# Fitting a minibinder to the strands of GldH

How does a small protein grip a surface that mixes exposed backbone, greasy side chains and charge? Backbone needs well-aligned hydrogen bonds, hydrophobic groups need cover, and charges need either water or a partner. This site on GldH, a gliding motility-associated lipoprotein from Kordia, poses all these problems at once.

The target sequence, possibly one domain of the protein: MLSFFVLSCASDDELVSITEENSISFHLNGVAYFITEYDVGIDPTDSNMRMIEAVFDNDTKKISFFVIVEETNEIERFVLEEHGVSWISEFGLGYRDTSITTHTDSKMEGTFNIIMEDRNGQPLHIFINGVINIGF

The starting minibinder, 65 residues long: QLRDAEIIVRAGEDPLVISARLLRFEEYLDDDGTYWVLVEFEDSRGRTNRLMFEADNENVEIRFQ

Co-folded model of the target and the binder:
Amino acid sequence: MLSFFVLSCASDDELVSITEENSISFHLNGVAYFITEYDVGIDPTDSNMRMIEAVFDNDTKKISFFVIVEETNEIERFVLEEHGVSWISEFGLGYRDTSITTHTDSKMEGTFNIIMEDRNGQPLHIFINGVINIGF
Amino acid sequence: QLRDAEIIVRAGEDPLVISARLLRFEEYLDDDGTYWVLVEFEDSRGRTNRLMFEADNENVEIRFQ
């Protein structure tokens, strides 16, 4: 009898993981990343855009993404930088399924799955299981 | 015309499954001997997408319906 209830609790634990605060997590090309250090600010060239930046993987990679201030919709632009090369998921190239579900002056929550077409025939960059839960 | 497909992306523990109405599907061999796939497709939200990848990419599978 008690064993059956324990299995139900395990399922609930899986749902709680989506609420991990002050982090950005994702798989990039099959490698899991969990980021707890990020910078958030208003884009100095466009006050309508909030920019989030995070350096990861031993400072070899950086993501930057842009969301219209206080809007709960899609990520407007997502950038990966590695070794001086940038991949951009903005429109018409690659695949993008993003959702911002909370966006206030101090908090952002959302999800993303992004496949970036490489520039000049280089391999794809695949972000899946992207979760945004950040305070700022 | 072109078929419906699922694009299966395995780059983590849970695969990403994209429902795709194919608009363009091409395979070609480049001068270096690399075999490429180019796919343009409409996703379930009606958006047009484009992917180009090596045919032997282990992370991407196209399953025709």
């Amino acid at each position: 009898m008690l064993s059956f209830f324990v299995l139900s609790c395990a399922s609930d634990d899986e749902l709680v993981s989506i609420t991990e605060e002050n982090s950005i997590s994702f798989h990039l090309n099959g490698v899991a990343y969990f980021i707890t250090e990020y910078d958030v600010g208003i884009d100095p060239t466009d006050s309508n855009m909030r920019m989030i930046e995070a350096v990861f993987d031993n400072d070899t990679k950086k993501i930057s993404f842009f969301v219209i201030v206080e809007e709960t919709n899609e990520i407007e632009r997502f950038v990966l930088e590695e070794h001086g090369v940038s991949w951009i998921s903005e429109f018409g190239l690659g695949y993008r399924d993003t959702s911002i579900t909370t966006h206030t002056d101090s908090k952002m929550e959302g999800t993303f799955n992004i496949i970036m077409e490489d520039r000049n025939g280089q391999p794809l960059h695949i972000f899946i299981n992207g979760v945004i839960n950040i305070g700022f | 015309q072109l078929r419906d497909a699922e694009i299966i992306v395995r780059a983590g523990e849970d695969p990403l499954v994209i429902s795709a109405r194919l608009l363009r599907f091409e395979e070609y061999l480049d001068d270096d001997g690399t075999y490429w796939v180019l796919v343009e497709f409409e996703d379930s939200r009606g958006r047009t997408n484009r992917l180009m990848f090596e045919a032997d990419n282990e992370n991407v599978e196209i399953r025709f319906q």

All structures and changes in binding here are computational predictions, not measurements.

Initially, the binder's fourth strand pairs with the backbone of target Gly94. Binder Leu16, Ile18, Phe41 and Asn49 gather around target Tyr95, while binder Val9 and Leu51 meet target Ile115. Every substitution is made in the binder, and each design is compared with its parent, the best design so far. Only a design that ranks better passes its substitutions on.

## Around the target's Tyr95

The design L16F+R50S ranks worse than its parent. Binder Phe16 keeps leucine's neighbours and adds target Ile115. Ser50 preserves the backbone bond to target Gly94 but gives up arginine's contact with Leu93 and salt bridge to Glu117. Either substitution could be responsible.

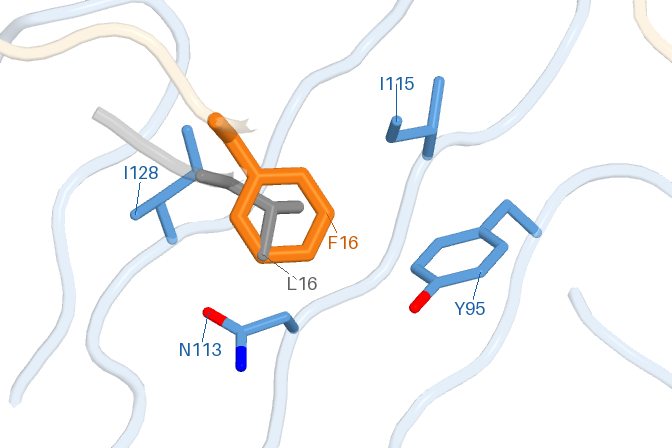
L16F beside target Tyr95, Asn113, Ile115 and Ile128, with the old side chain gray, the new one orange and target residues blue. These views use one predicted model apiece and draw its polar contacts as dashes; the description keeps to bonds found in a majority of the models.

A11L+L16F+R47H+F53A is a poorer predicted binder. Binder Leu11 touches target Gly30 but loses the backbone bond to it, and Phe16 finds no new partner. His47 drops the salt bridge to target Glu74, while Ala53 no longer reaches target Leu124. Several losses plausibly add up.

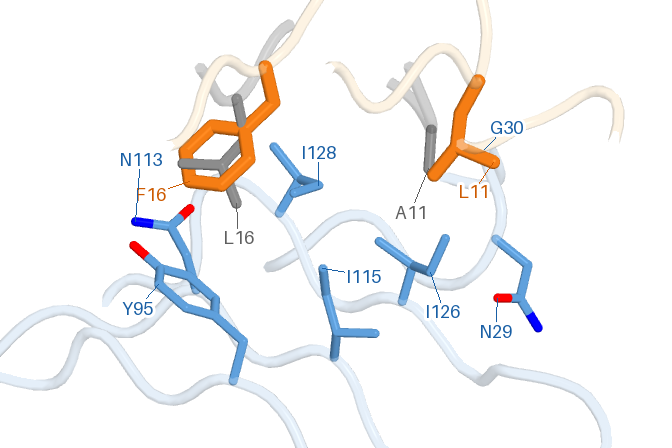
A11L and L16F near target Asn29, Gly30, Tyr95 and Ile126.

With I18H+F53Y, the design ranks far worse. In the parent, Ile18 rests against target Tyr95 and Phe53 against target Leu124. The variant cannot be placed reliably, so its contacts are unknown, though added polarity may suit these hydrophobic spots poorly.

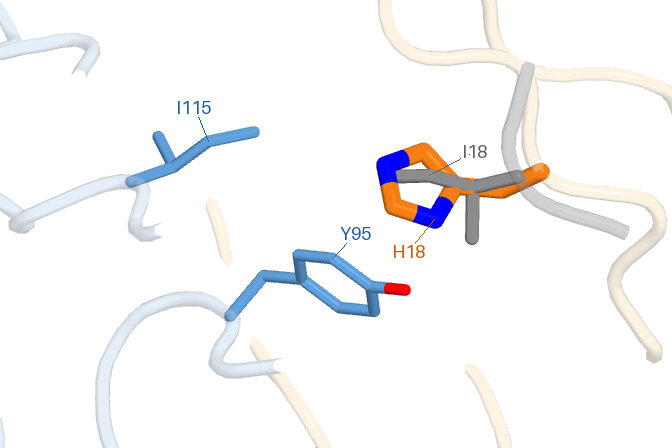
I18H laid onto the parent's pose, near target Tyr95 and Ile115.

## The first strand and the pairing strand

A11Q+E13H+R45N ranks worse. Binder Gln11 spreads onto target Ile128 and hydrogen bonds to the Gly30 backbone, while His13 loses a faint contact with target His27. Asn45 gives up arginine's salt bridges to target Glu74 and Asp97, a likely cost beside an acidic patch.

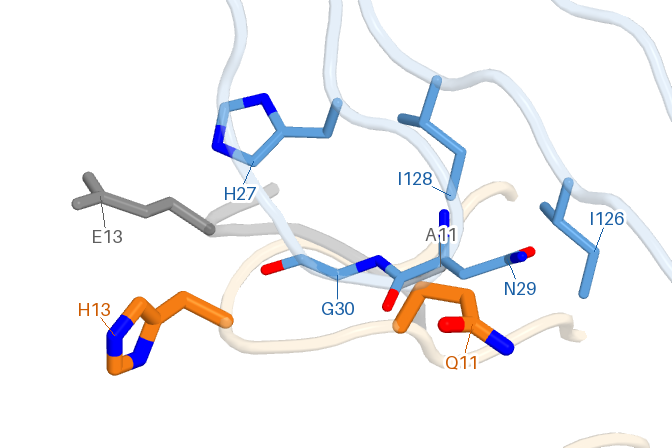
A11Q and E13H near target His27, Asn29, Gly30 and Ile128.

A11T+E13D+N49F+R50M is a better predicted binder and becomes the parent. Where binder Asn49 met only target Tyr95, Phe49 lies along Gly94, Tyr95 and Arg96. Met50 loses the salt bridge to target Glu117, but its backbone now bonds to Gly92 as well as Gly94. Thr11 hydrogen bonds to the target's Gly30 backbone, and Asp13 has no lasting contact. A closer fit along the pairing strand may explain the gain, though no substitution is isolated.

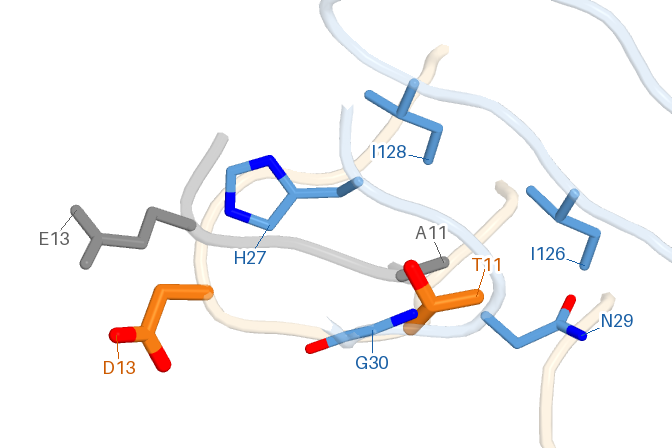
A11T and E13D near target His27, Asn29, Gly30 and Ile126.

R47K+F49W+M52R ranks better, and all three carry forward. Binder Trp49 extends the ring's reach to target Gly92; glycine, having no side chain, lets a flat ring approach the backbone. Arg52 trades a glancing contact with target Leu124 for a hydrogen bond from its own backbone to Glu117. Lys47 keeps the bridge to target Glu74 but releases Asp97 and Arg96, both engaged by binder Arg45.

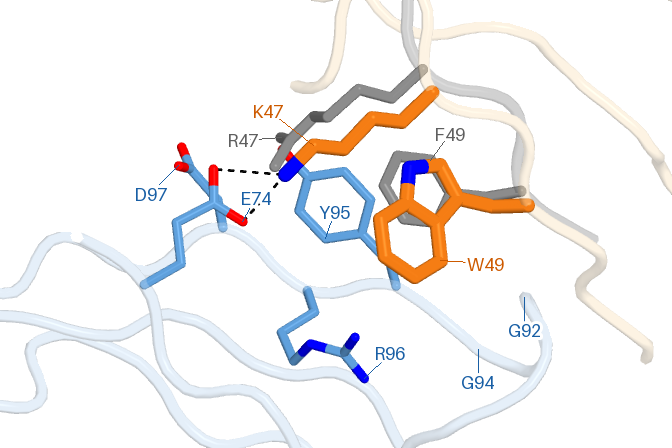
F49W and R47K with target Glu74, Gly92, Gly94, Tyr95, Arg96 and Asp97.

## Along the target's Gly94, Ile115 and Glu117

L16I+R52Y+E54R+N57Q ranks about level, so the parent stays. Binder Ile16 keeps the hydrophobic contacts but loses target Asn113, and Tyr52 leans on target Glu117 in place of the backbone bond. Arg54 stays free of the target, while Gln57 settles against its Leu124. Small gains and losses may cancel.

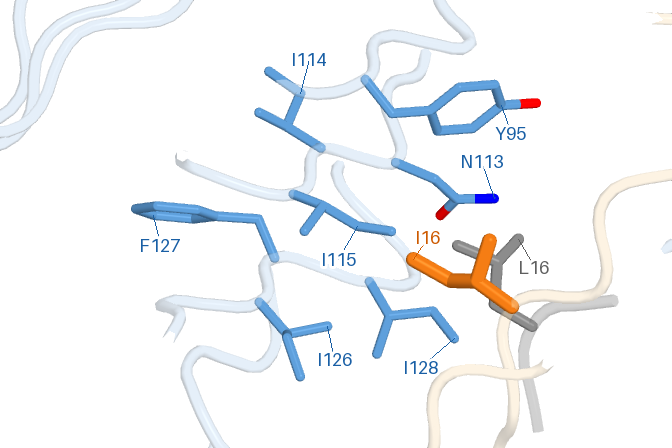
L16I among target Tyr95, Asn113, Ile115 and Ile128.

F41L+M50P gives a far poorer predicted binder. Leu41 loses phenylalanine's contact with target Tyr95. Pro50 retains the backbone bond to target Gly94 but loses the one to Gly92, consistent with proline having no amide hydrogen to donate. Nearby, binder Trp49 lets go of target Gly92, and binder Arg52 loses its bond to Glu117, suggesting a wider disturbance of the strand.

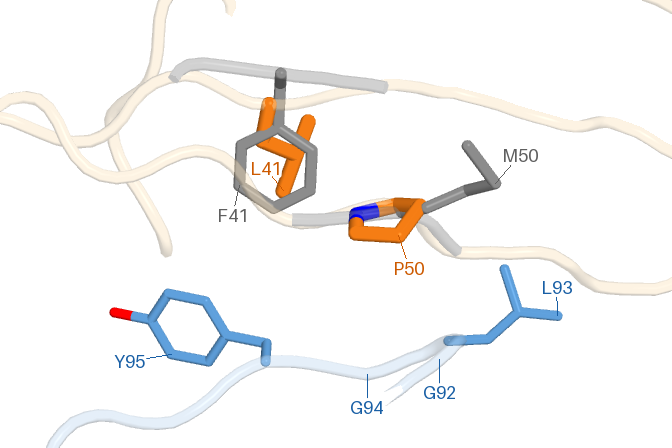
M50P and F41L beside target Gly92, Leu93, Gly94 and Tyr95.

The design V9I+R52M+E54N ranks worse. Binder Ile9 still meets target Ile115 and Ile126, Met52 keeps the backbone bond to target Glu117, and position 54 remains unengaged. The contacts do not explain the decline.

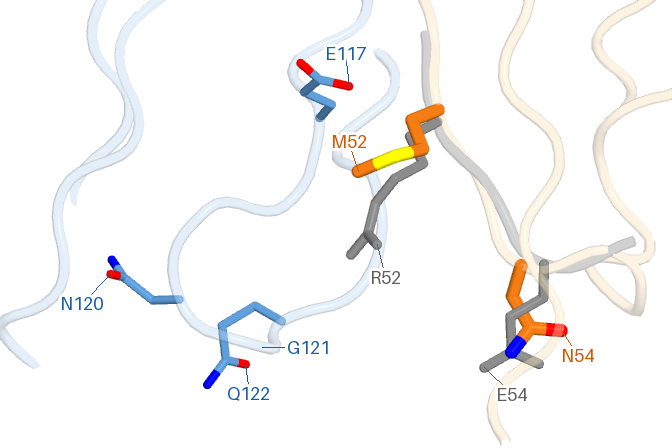
R52M and E54N near target Glu117, Asn120 and Gly121.

W49Y+F53Q ranks far worse. Binder Tyr49 hydrogen bonds to the target's Arg96 backbone but covers less of that stretch than tryptophan, missing Gly92. Gln53 abandons target Leu124, and binder Leu16 slips off target Ile115. The new polar bond apparently cannot repay the lost packing.

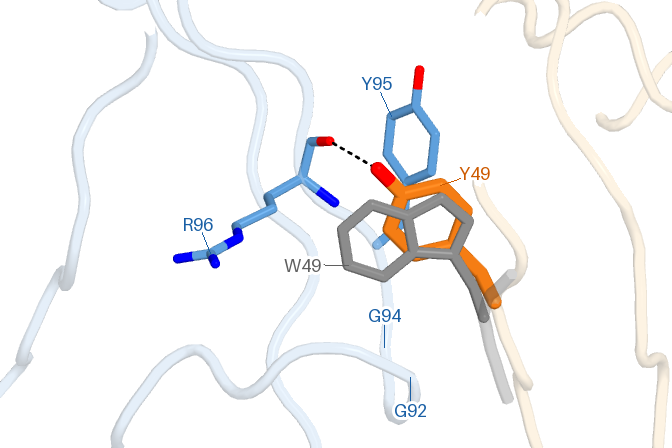
W49Y against target Gly92, Gly94, Tyr95 and Arg96.

V9E+I18L+L51I is a far poorer predicted binder, with no dependable pose. The parent's residues at these positions cover target Gly94, Tyr95, Ile115 and Ile126. Putting glutamate's charge against isoleucines is a reasonable suspect, but the altered branching at 18 and 51 could also matter.

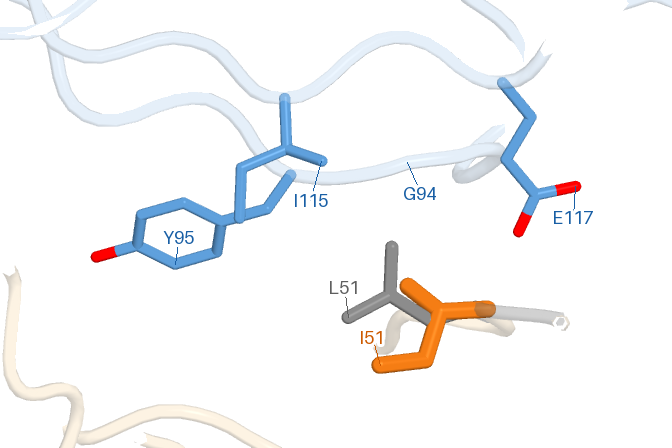
L51I laid onto the parent's pose, near target Gly94, Tyr95, Ile115 and Glu117.

With L51Y+R52Y, the design ranks far worse. Binder Tyr51 keeps target Ile115 but exchanges Gly94 for Glu117. Tyr52 retains its backbone bond and adds packing against target Glu117 and Gly121. Since R52Y appeared earlier in a design that held level, suspicion falls on Tyr51, perhaps too bulky for leucine's place.

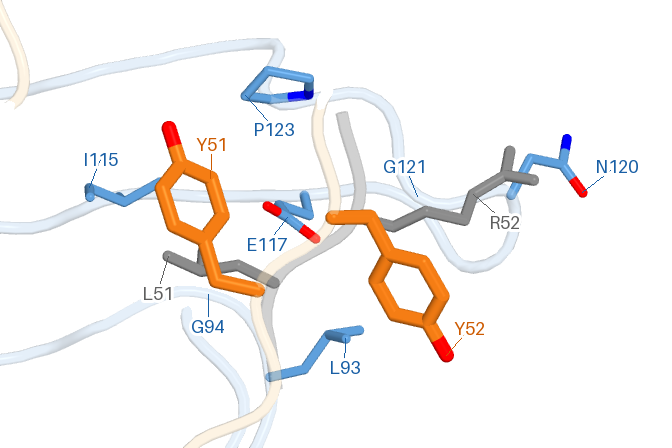
L51Y and R52Y near target Gly94, Ile115, Glu117 and Gly121.

## The second strand and the polar edges

T11A+P15E ranks better and becomes the parent. The restored binder Ala11 touches target Asn29 and Ile126 just as threonine does, and Glu15 only grazes target Ile128. The clearer change is next door: binder Asp14 now hydrogen bonds to target His27 and rests against both His27 and Ile128. Removing proline's constraint may let this segment settle differently, though the two substitutions cannot be separated.

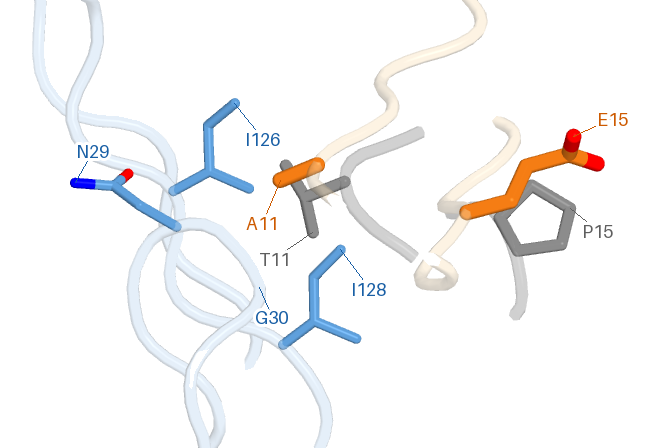
T11A and P15E near target Asn29, Gly30, Ile126 and Ile128.

E15L+L16Y+L51K+N59F makes a far poorer predicted binder. Binder positions 15 and 16 keep their partners, while position 59 shifts from target Ile126 to Pro123. Lys51 gains a salt bridge to target Glu117 but leaves Gly94 and Ile115, and binder Trp49 and Met50 both lose target Gly92. This again suggests that leucine's fit at 51 matters.

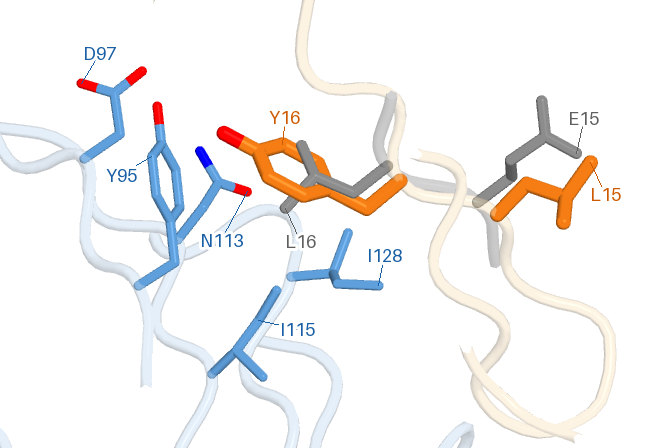
L16Y and E15L near target Tyr95, Asn113 and Ile128.

D14Q+R45K ranks about the same and is not kept. Binder Gln14 stays against target His27 and Ile128, moving its hydrogen bond to Asn129. Lys45 keeps the bridge to target Asp97, adds Glu74, and bonds to the backbone of Thr98 instead of Arg96. Both replacements seem to do comparable work.

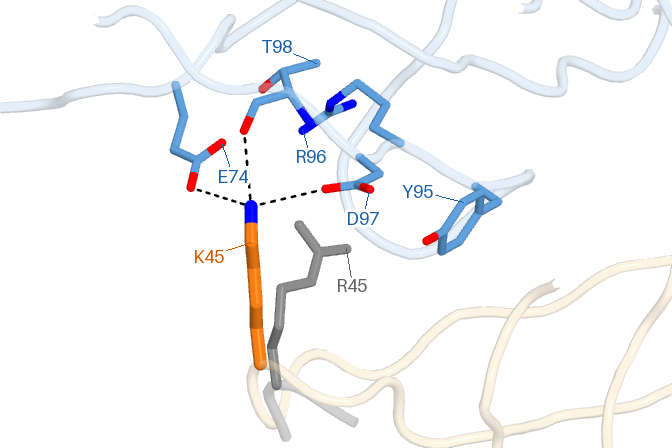
R45K near target Glu74, Arg96, Asp97 and Thr98.

R10Y+L16T+R52E+E54T ranks worse. Binder Thr16 keeps target Ile128 but loses Tyr95 and Asn113. The backbone at position 52, paired with target Asp118 in this parent, bonds to Glu117 instead. Tyr10 still only brushes target Ile126, and Thr54 loses faint contacts with target Asp118 and Gly121. Reduced packing at 16 and a negative charge beside acidic residues may both contribute.

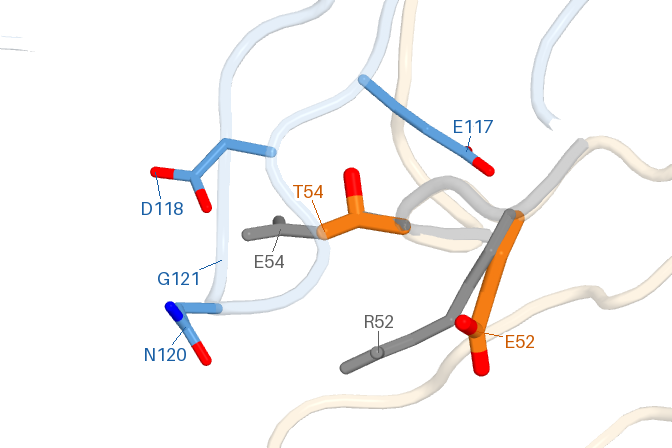
R52E and E54T near target Glu117, Asp118, Asn120 and Gly121.

## The whole interface

The best design comes from the T11A+P15E step and ranks far better than the start. Its net substitutions are E13D+P15E+R47K+N49W+R50M+M52R.

Its sequence: QLRDAEIIVRAGDDELVISARLLRFEEYLDDDGTYWVLVEFEDSRGKTWMLRFEADNENVEIRFQ

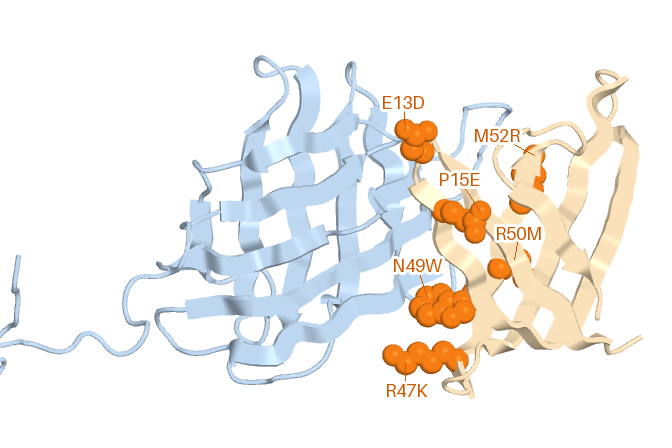
The final complex, with the target pale blue, the binder pale orange and side chains that differ from the start as orange spheres.

The predictions favor a binder strand that pairs with the target's backbone, at Gly92 and Gly94 through binder position 50 and near Glu117 and Asp118 through position 52. Methionine and arginine fill those places in the best design. Beside them, position 49 suits a broad aromatic, with tryptophan lying along the target from Gly92 to Arg96.

Around that strand, the predictions favor hydrophobic cover: binder Leu16, Ile18 and Phe41 on target Tyr95, binder Val9 and Leu51 on target Ile115, and binder Phe53 on target Leu124. At the edges, they favor positive side chains at binder positions 45 and 47 facing target Asp97 and Glu74, a small residue at 11, and a polar residue at 14 that can reach target His27.

The changes to avoid, judging from designs that each carry several substitutions, are proline at 50, bulk or charge at 51, charge at 9, and smaller or more polar residues in the hydrophobic cover. An extra hydrogen bond or salt bridge is not expected to rescue binding when that packing is lost.